# Mutating a minibinder against a TfoX N-terminal domain-containing protein

The target was a TfoX N-terminal domain-containing protein from Micrococcales.

Target sequence: MTEPDPAELFEDVVEALTAQGARSGRMMGRPMLSIGGRMLACLDDGVLGVRLGAGSAEHTAALALPDSALFSPGRSRRQFRDWVALAPTAGEHWVPYAEAALRRLTA

Starting binder sequence: NNDTPEEKKEKEDLRVYLMMLKMVATDRVEGTEGFRDILMAASLEELRAIDEAMSKEGEARGIVRDNN

Folding the sequences together gives this model.
């Protein structure tokens, strides 16, 4: 089994989402994506935080993936309820969920 | 800077959390350079004060805090 590289996985997310109008940037040095100025995804410590919204079907599904959790940037123990952290072992899910976050924020 | 390793870690953790909370709460990722400068210059006591001042905003955005 090939170990996924989070940086390479994130490059795929950036390519897919910027093609749809997202912009890349940084939050305290962490690569992140935004749409219309609204933060939608952030790469922190090898996991992808995605803004899916508590109560959405996508939020529930993402949390059910192995090694997922509520996103807690900087290891602060403070979780953002609307955000799910996706592990690199779920790398095939990174683009679809980032796209779901983009759709939610542009709806 | 005479911070202990534990204090340096807490400062960095607070900076990251507070910047993300700011960006999410305002829905504006741009124009935050001034706030970043404030966070980077702040003492641990000042960061804790900013955290307390923003605690209502964190609750409104569904932040789950450590329960230990």
């Amino acid at each position: 089994m090939t170990e996924p590289d989070p940086a390479e996985l994130f490059e795929d997310v950036v390519e897919a989402l910027t093609a749809q109008g997202a912009r890349s940037g940084r939050m305290m040095g962490r690569p992140m994506l935004s749409i219309g100025g609204r933060m939608l995804a952030c790469l922190d410590d090898g996991v992808l935080g995605v803004r899916l919204g508590a109560g959405s079907a996508e939020h529930t599904a993402a949390l059910a993936l192995p090694d997922s959790a509520l996103f807690s940037p900087g290891r602060s123990r403070r979780q953002f309820r609307d955000w799910v952290a996706l592990a690199p072992t779920a790398g095939e899910h990174w683009v679809p969920y980032a796209e779901a976050a983009l759709r939610r924020l542009t709806a | 800077n005479n911070d202990t390793p534990e204090e340096k870690k807490e400062k960095e953790d607070l900076r990251v959390y507070l910047m993300m909370l700011k960006m999410v709460a305002t829905d504006r990722v741009e124009g935050t350079e001034g706030f970043r400068d404030i966070l980077m210059a702040a003492s641990l006591e000042e960061l804790r004060a900013i955290d307390e001042a923003m605690s209502k905003e964190g609750e409104a955005r569904g932040i789950v805090r450590d329960n230990n």

All structures and effects on binding described here are a prediction model's estimates, presumably sensible but never measured.

1. The first trial made E12->A in the starting binder, the initial template, and predicted binding stayed about the same. E12, in helix 1, had formed a salt bridge with target R30, whereas alanine made no lasting contact. The bridge therefore seemed dispensable. The mutation was not kept.

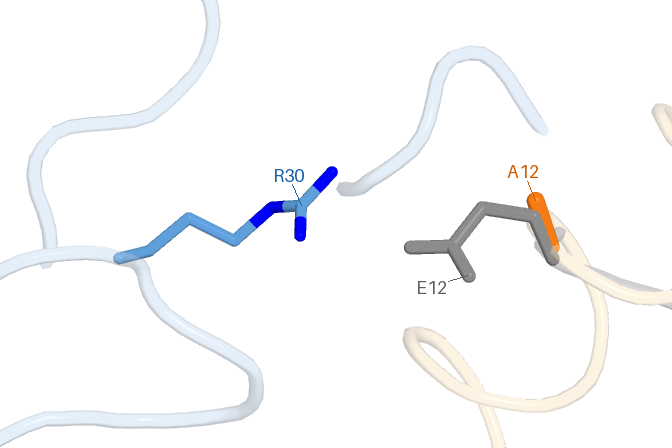
E12->A beside target R30, with the old side chain in gray, the new one in orange and target residues in blue. The close-ups each come from a single predicted structure, whose polar contacts are dashed; a bond that most other predictions lack is treated as absent in the text.

2. Together, D13->E and N68->D were predicted to leave binding much as it was. In helix 1, D13 had rested on target S76, and the longer glutamate reached R75 as well. At the binder's C-terminus, D68 lost the glancing contact N68 had made with target R77. Neither mutation was adopted.

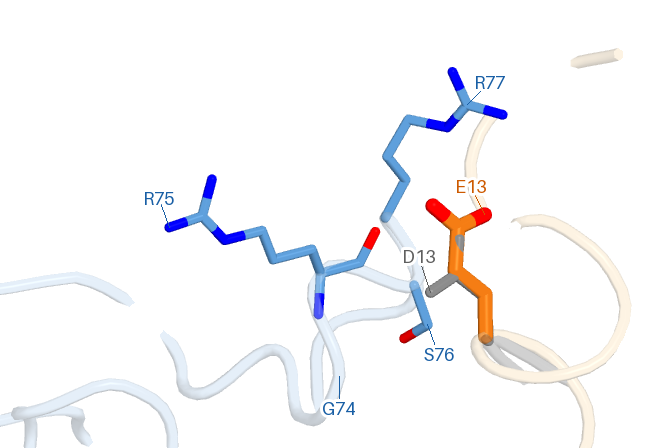
D13->E with target G74, R75, S76 and R77.

3. The pair M20->L and D66->E was predicted to diminish binding and was discarded. In helix 1, leucine met the same hydrophobic target residues as methionine: M27, M39, F71, P73, F80 and W83. In the binder's strand, E66 let go of target R77, and backbone hydrogen bonds to target G37 and R81 disappeared elsewhere. Branched leucine may have fitted less well than flexible methionine, but either mutation could have been responsible.

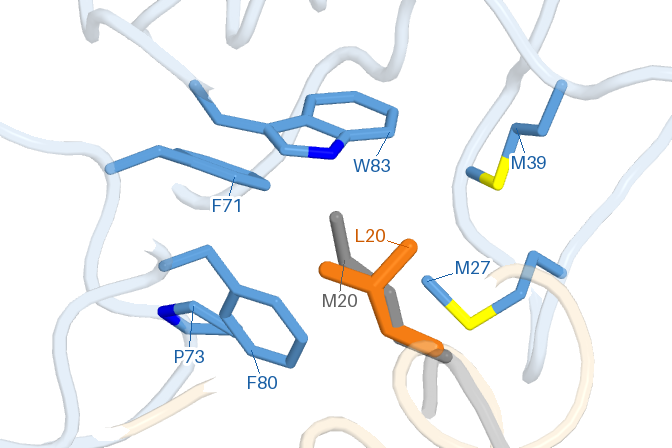
M20->L among target M27, M39, F71, P73, F80 and W83.

4. R28->K had no appreciable effect on predicted binding, and the template stood. Both residues, in the loop after helix 1, hydrogen-bonded to target G37 backbone to backbone, an interaction that need not depend on the side chain.

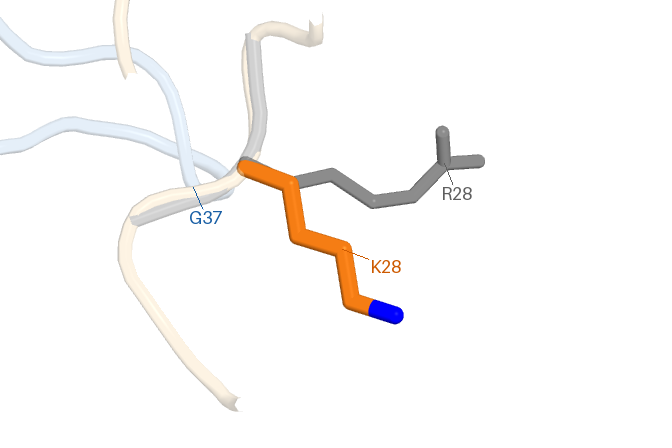
R28->K next to target G37.

5. Predicted binding held steady with E12->Q and R15->Q, both in helix 1. Q12 gave up the salt bridge to target R30, and Q15 only grazed target M28, against which R15 had packed. Small adjustments followed, including a hydrogen bond from binder K9 to the backbone of target G74. Neither charge appeared essential, but the template retained both.

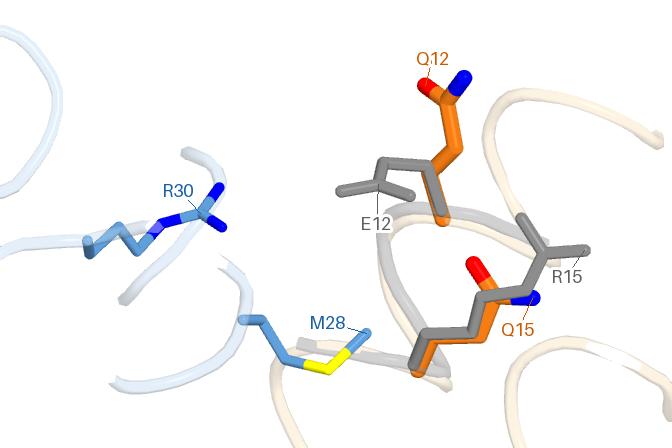
R15->Q and E12->Q with target M28 and R30.

6. Combining K9->F with M20->R was predicted to diminish binding. Early in helix 1, F9 lay against target R75, which lysine had only brushed. R20 formed a salt bridge with target D44 but lost target M39 and W83, while binder V16 lost target M27, P73 and G74. Placing a charge in a hydrophobic patch plausibly cost more than the bridge repaid, although the mutations were not tested separately. Both were dropped.

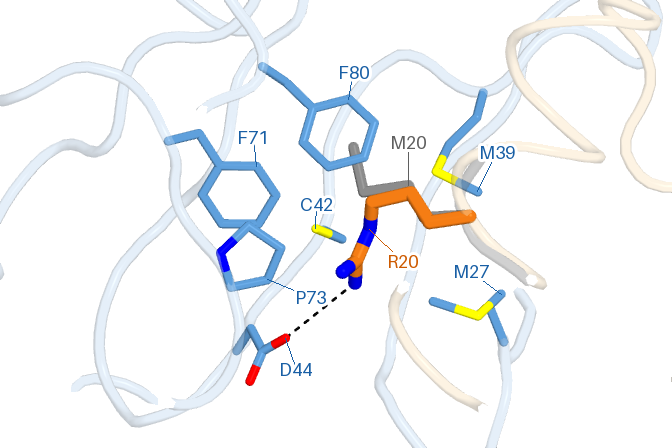
M20->R with target M27, M39, C42, D44, F71, P73 and F80.

7. On its own, R15->Q was predicted to be neutral and was not retained. Glutamine lay against target M28 as arginine had, suggesting that this contact needed no charge. The bridge from binder E12 to target R30 vanished, again without evident cost.

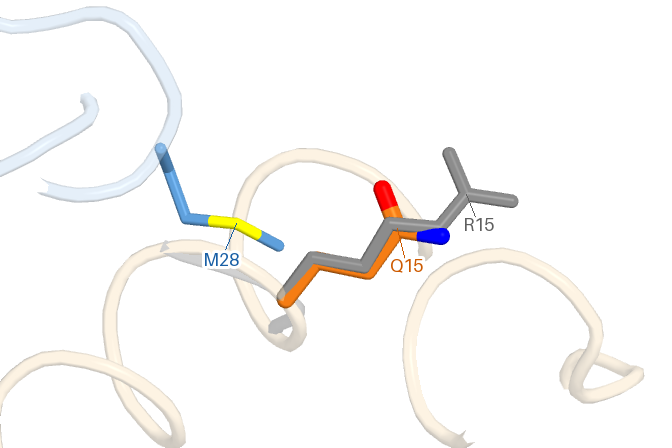
R15->Q beside target M28.

8. Y17->F with L21->R made little difference to predicted binding. In helix 1, F17 preserved the tyrosine's contacts with target R78 and F80 and added S76, so the hydroxyl seemed unnecessary. R21 largely withdrew from target F80, while binder V24 gained contact with that ring, perhaps compensating. The template was unchanged.

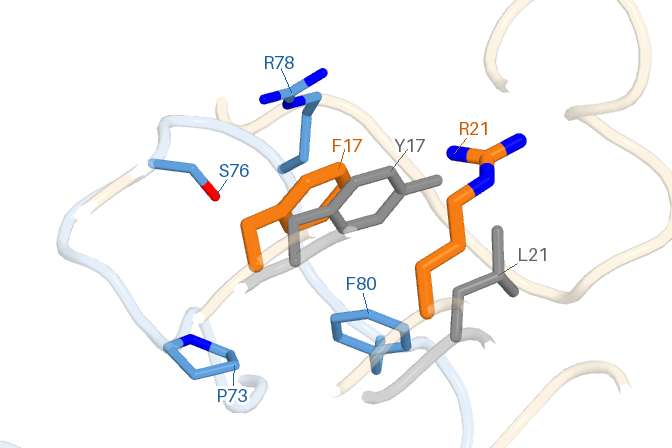
Y17->F and L21->R with target P73, S76, R78 and F80.

9. M20->I and V29->F were predicted to diminish binding sharply and were rejected. Isoleucine no longer reached target W83. In the loop after helix 1, F29 kept the valine's backbone hydrogen bond to target G37 and its contact with M32, but lost target S34 and M39. A shorter, beta-branched residue at 20 and a bulky ring at 29 could each have spoiled the fit.

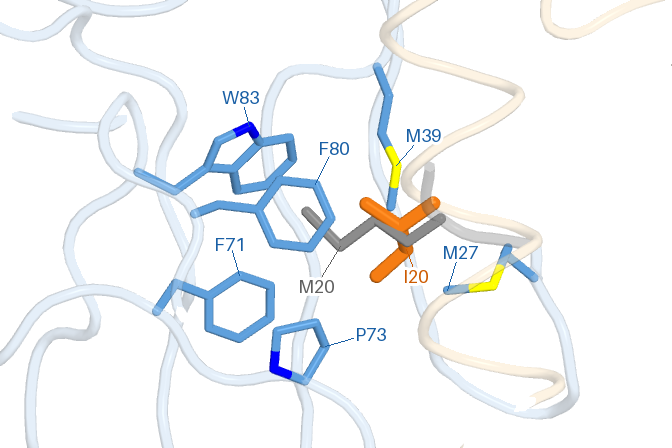
M20->I amid target M27, M39, F71, P73, F80 and W83.

10. D27->L was predicted to boost binding, and this variant became the template. In the loop after helix 1, aspartate had formed salt bridges with target R38 and R51, whereas leucine only skimmed those residues and G37. Among other shifts, binder Y17 gained target S76 and binder V24 gained target F80. Helix 1 may have settled more favorably, but the contacts at position 27 did not explain the gain.

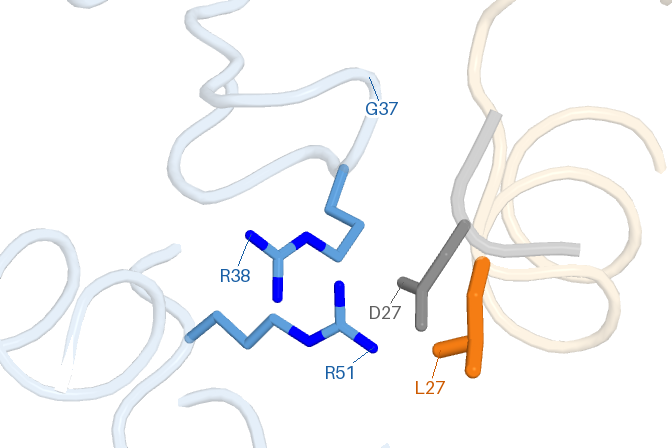
D27->L near target G37, R38 and R51.

11. On the new template, L21->K was predicted to diminish binding and was set aside. Lysine still lay against target F80, though binder Y17 lost target S76 and binder V29 lost target S34 as other contacts formed. Leucine may have suited the aromatic ring better. Charge alone was a doubtful explanation, since arginine had been tolerated here in trial 8, albeit alongside Y17->F on the earlier template.

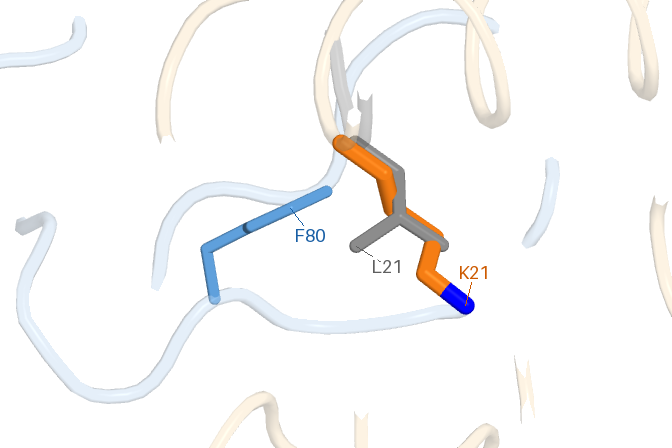
L21->K beside target F80.

12. The mutation V24->Y, late in helix 1, was predicted to diminish binding. Tyrosine kept the valine's contacts with target F80 and W83, reached target R51 and hydrogen-bonded to target D82. These additions did not account for the loss; crowding or the cost of burying a hydroxyl may have outweighed them. Valine stayed.

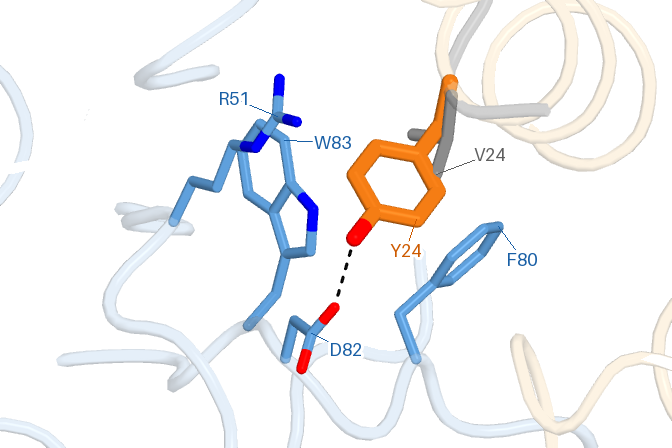
V24->Y with target R51, F80, D82 and W83.

13. L27->D together with D51->S was predicted to boost binding, and both were carried forward. D27 restored the salt bridges to target R38 and R51. In helix 3, S51 made no lasting contact, giving up the aspartate's bridge to target R78. Because position 27 had reverted, the new template differed from the starting binder only by D51->S, which thus accounted for the gain over the start. Removing the aspartate may have freed target R78 for other partners.

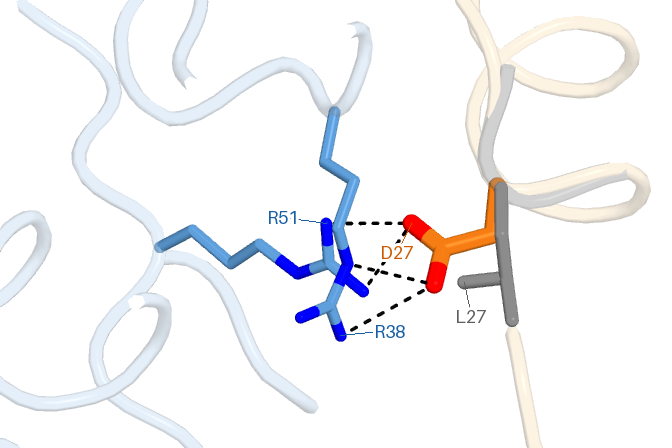
L27->D with target R38 and R51.

14. Predicted binding scarcely moved with K9->R and R36->A. R9 packed against target R75 but, like lysine, placed a positive charge beside another. In helix 2, alanine lost most of the contact R36 had made with target M28. Neither position seemed decisive, unless their effects canceled, and neither mutation was kept.

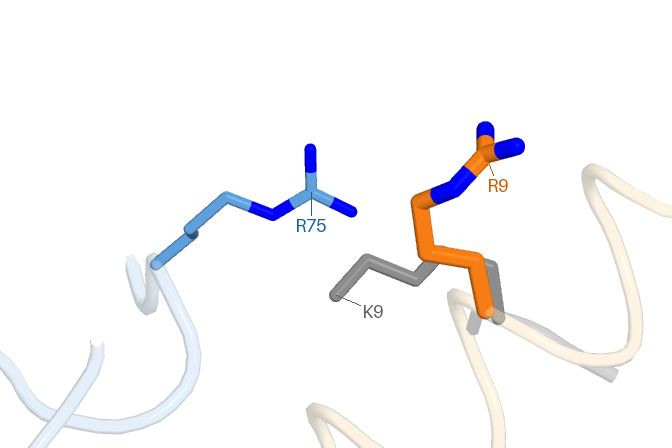
K9->R beside target R75.

15. R15->Q, tried on the current template, again left predicted binding level. Glutamine took over the arginine's packing against target M28, as in trial 7, and R15 remained in the template.

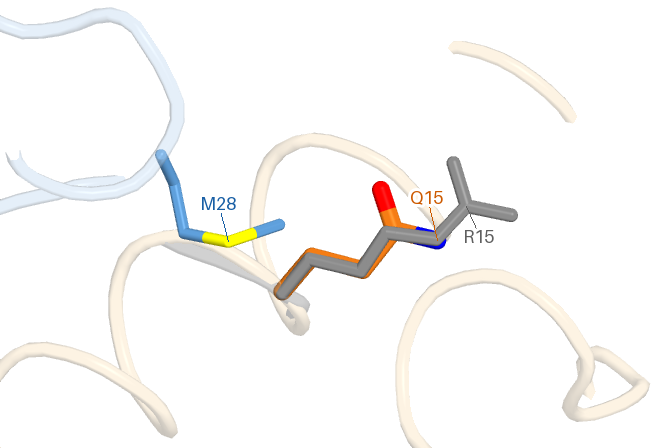
R15->Q next to target M28.

16. N67->I was predicted neither to boost nor to diminish binding. Near the binder's C-terminus, both residues touched target R77 and Q79 and formed a backbone hydrogen bond with R77. The main chain probably mattered more here than side-chain polarity. Asparagine was retained.

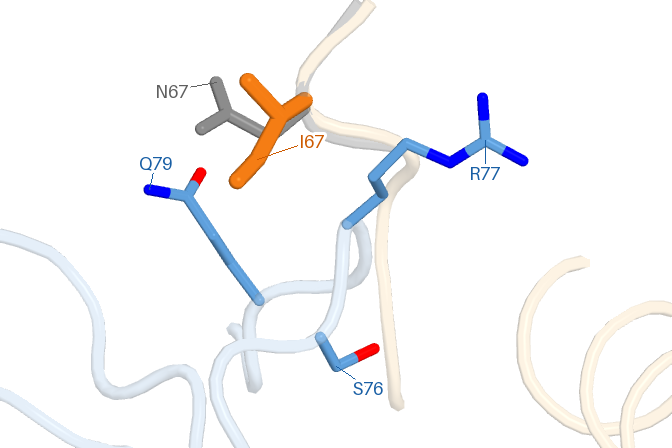
N67->I with target S76, R77 and Q79.

17. With V64->I, predicted binding was essentially unchanged, and the template stood. In the binder's strand, isoleucine met target R78, Q79 and F80 just as valine had. Target R78 exchanged binder E59 for binder E52 as its salt-bridge partner, apparently an even trade.

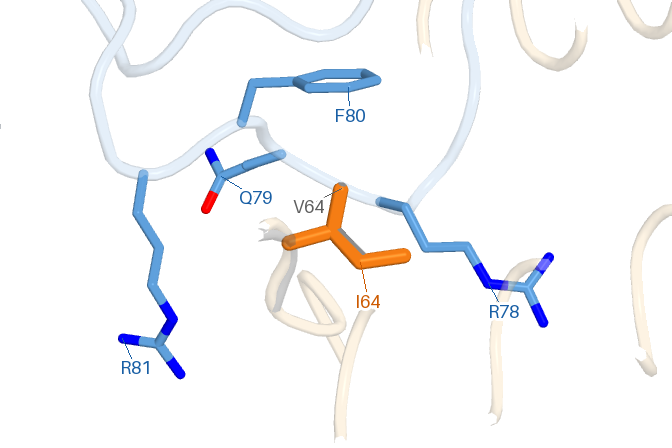
V64->I with target R78, Q79, F80 and R81.

The best design was the template from trial 13: NNDTPEEKKEKEDLRVYLMMLKMVATDRVEGTEGFRDILMAASLEELRAISEAMSKEGEARGIVRDNN

Its sole net mutation, D51->S, was predicted to boost binding greatly over the start. In its model, target R78 lay against binder S55 and formed a salt bridge with binder E59. The binder's C-terminal segment had also changed register. Initially, binder G62 and V64 had made backbone hydrogen bonds with target R81 and Q79. Now binder I63, R65 and N67 paired with target R81, Q79 and R77, respectively. This longer pairing was a plausible source of the gain.

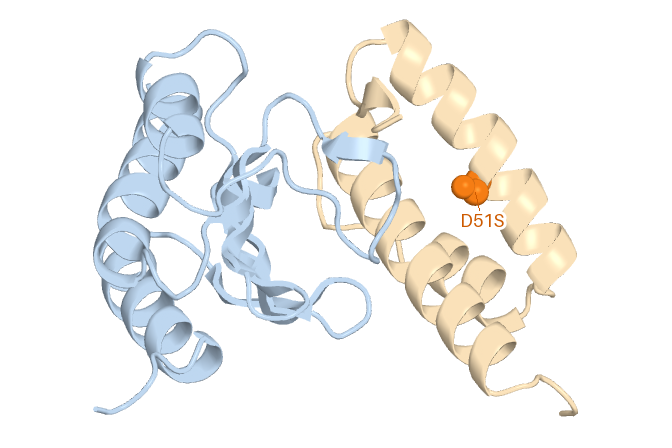
The final complex, with the target in pale blue, the binder in pale orange and the side chain from D51->S as orange spheres.

For this target, the predictions favored a hydrophobic face on binder helix 1: flexible M20 in the patch around target M27, M39, F71 and W83, an aromatic residue at 17 and leucine at 21 against target F80, and compact valine at 24. In the following loop, the best design placed V29 against target M32 and M39, and D27 by target R38 and R51, although those salt bridges were not essential. The predictions also favored backbone pairing of binder residues 63 to 67 with target R77 to R81, and small, neutral serine over aspartate at binder position 51. Binder positions 12, 15, 28, 64 and 67 tolerated the mutations tried. The predictions argued against lysine at 21 and tyrosine at 24 and, less certainly because they came only in paired mutations, against replacing M20 or putting a bulky ring at 29.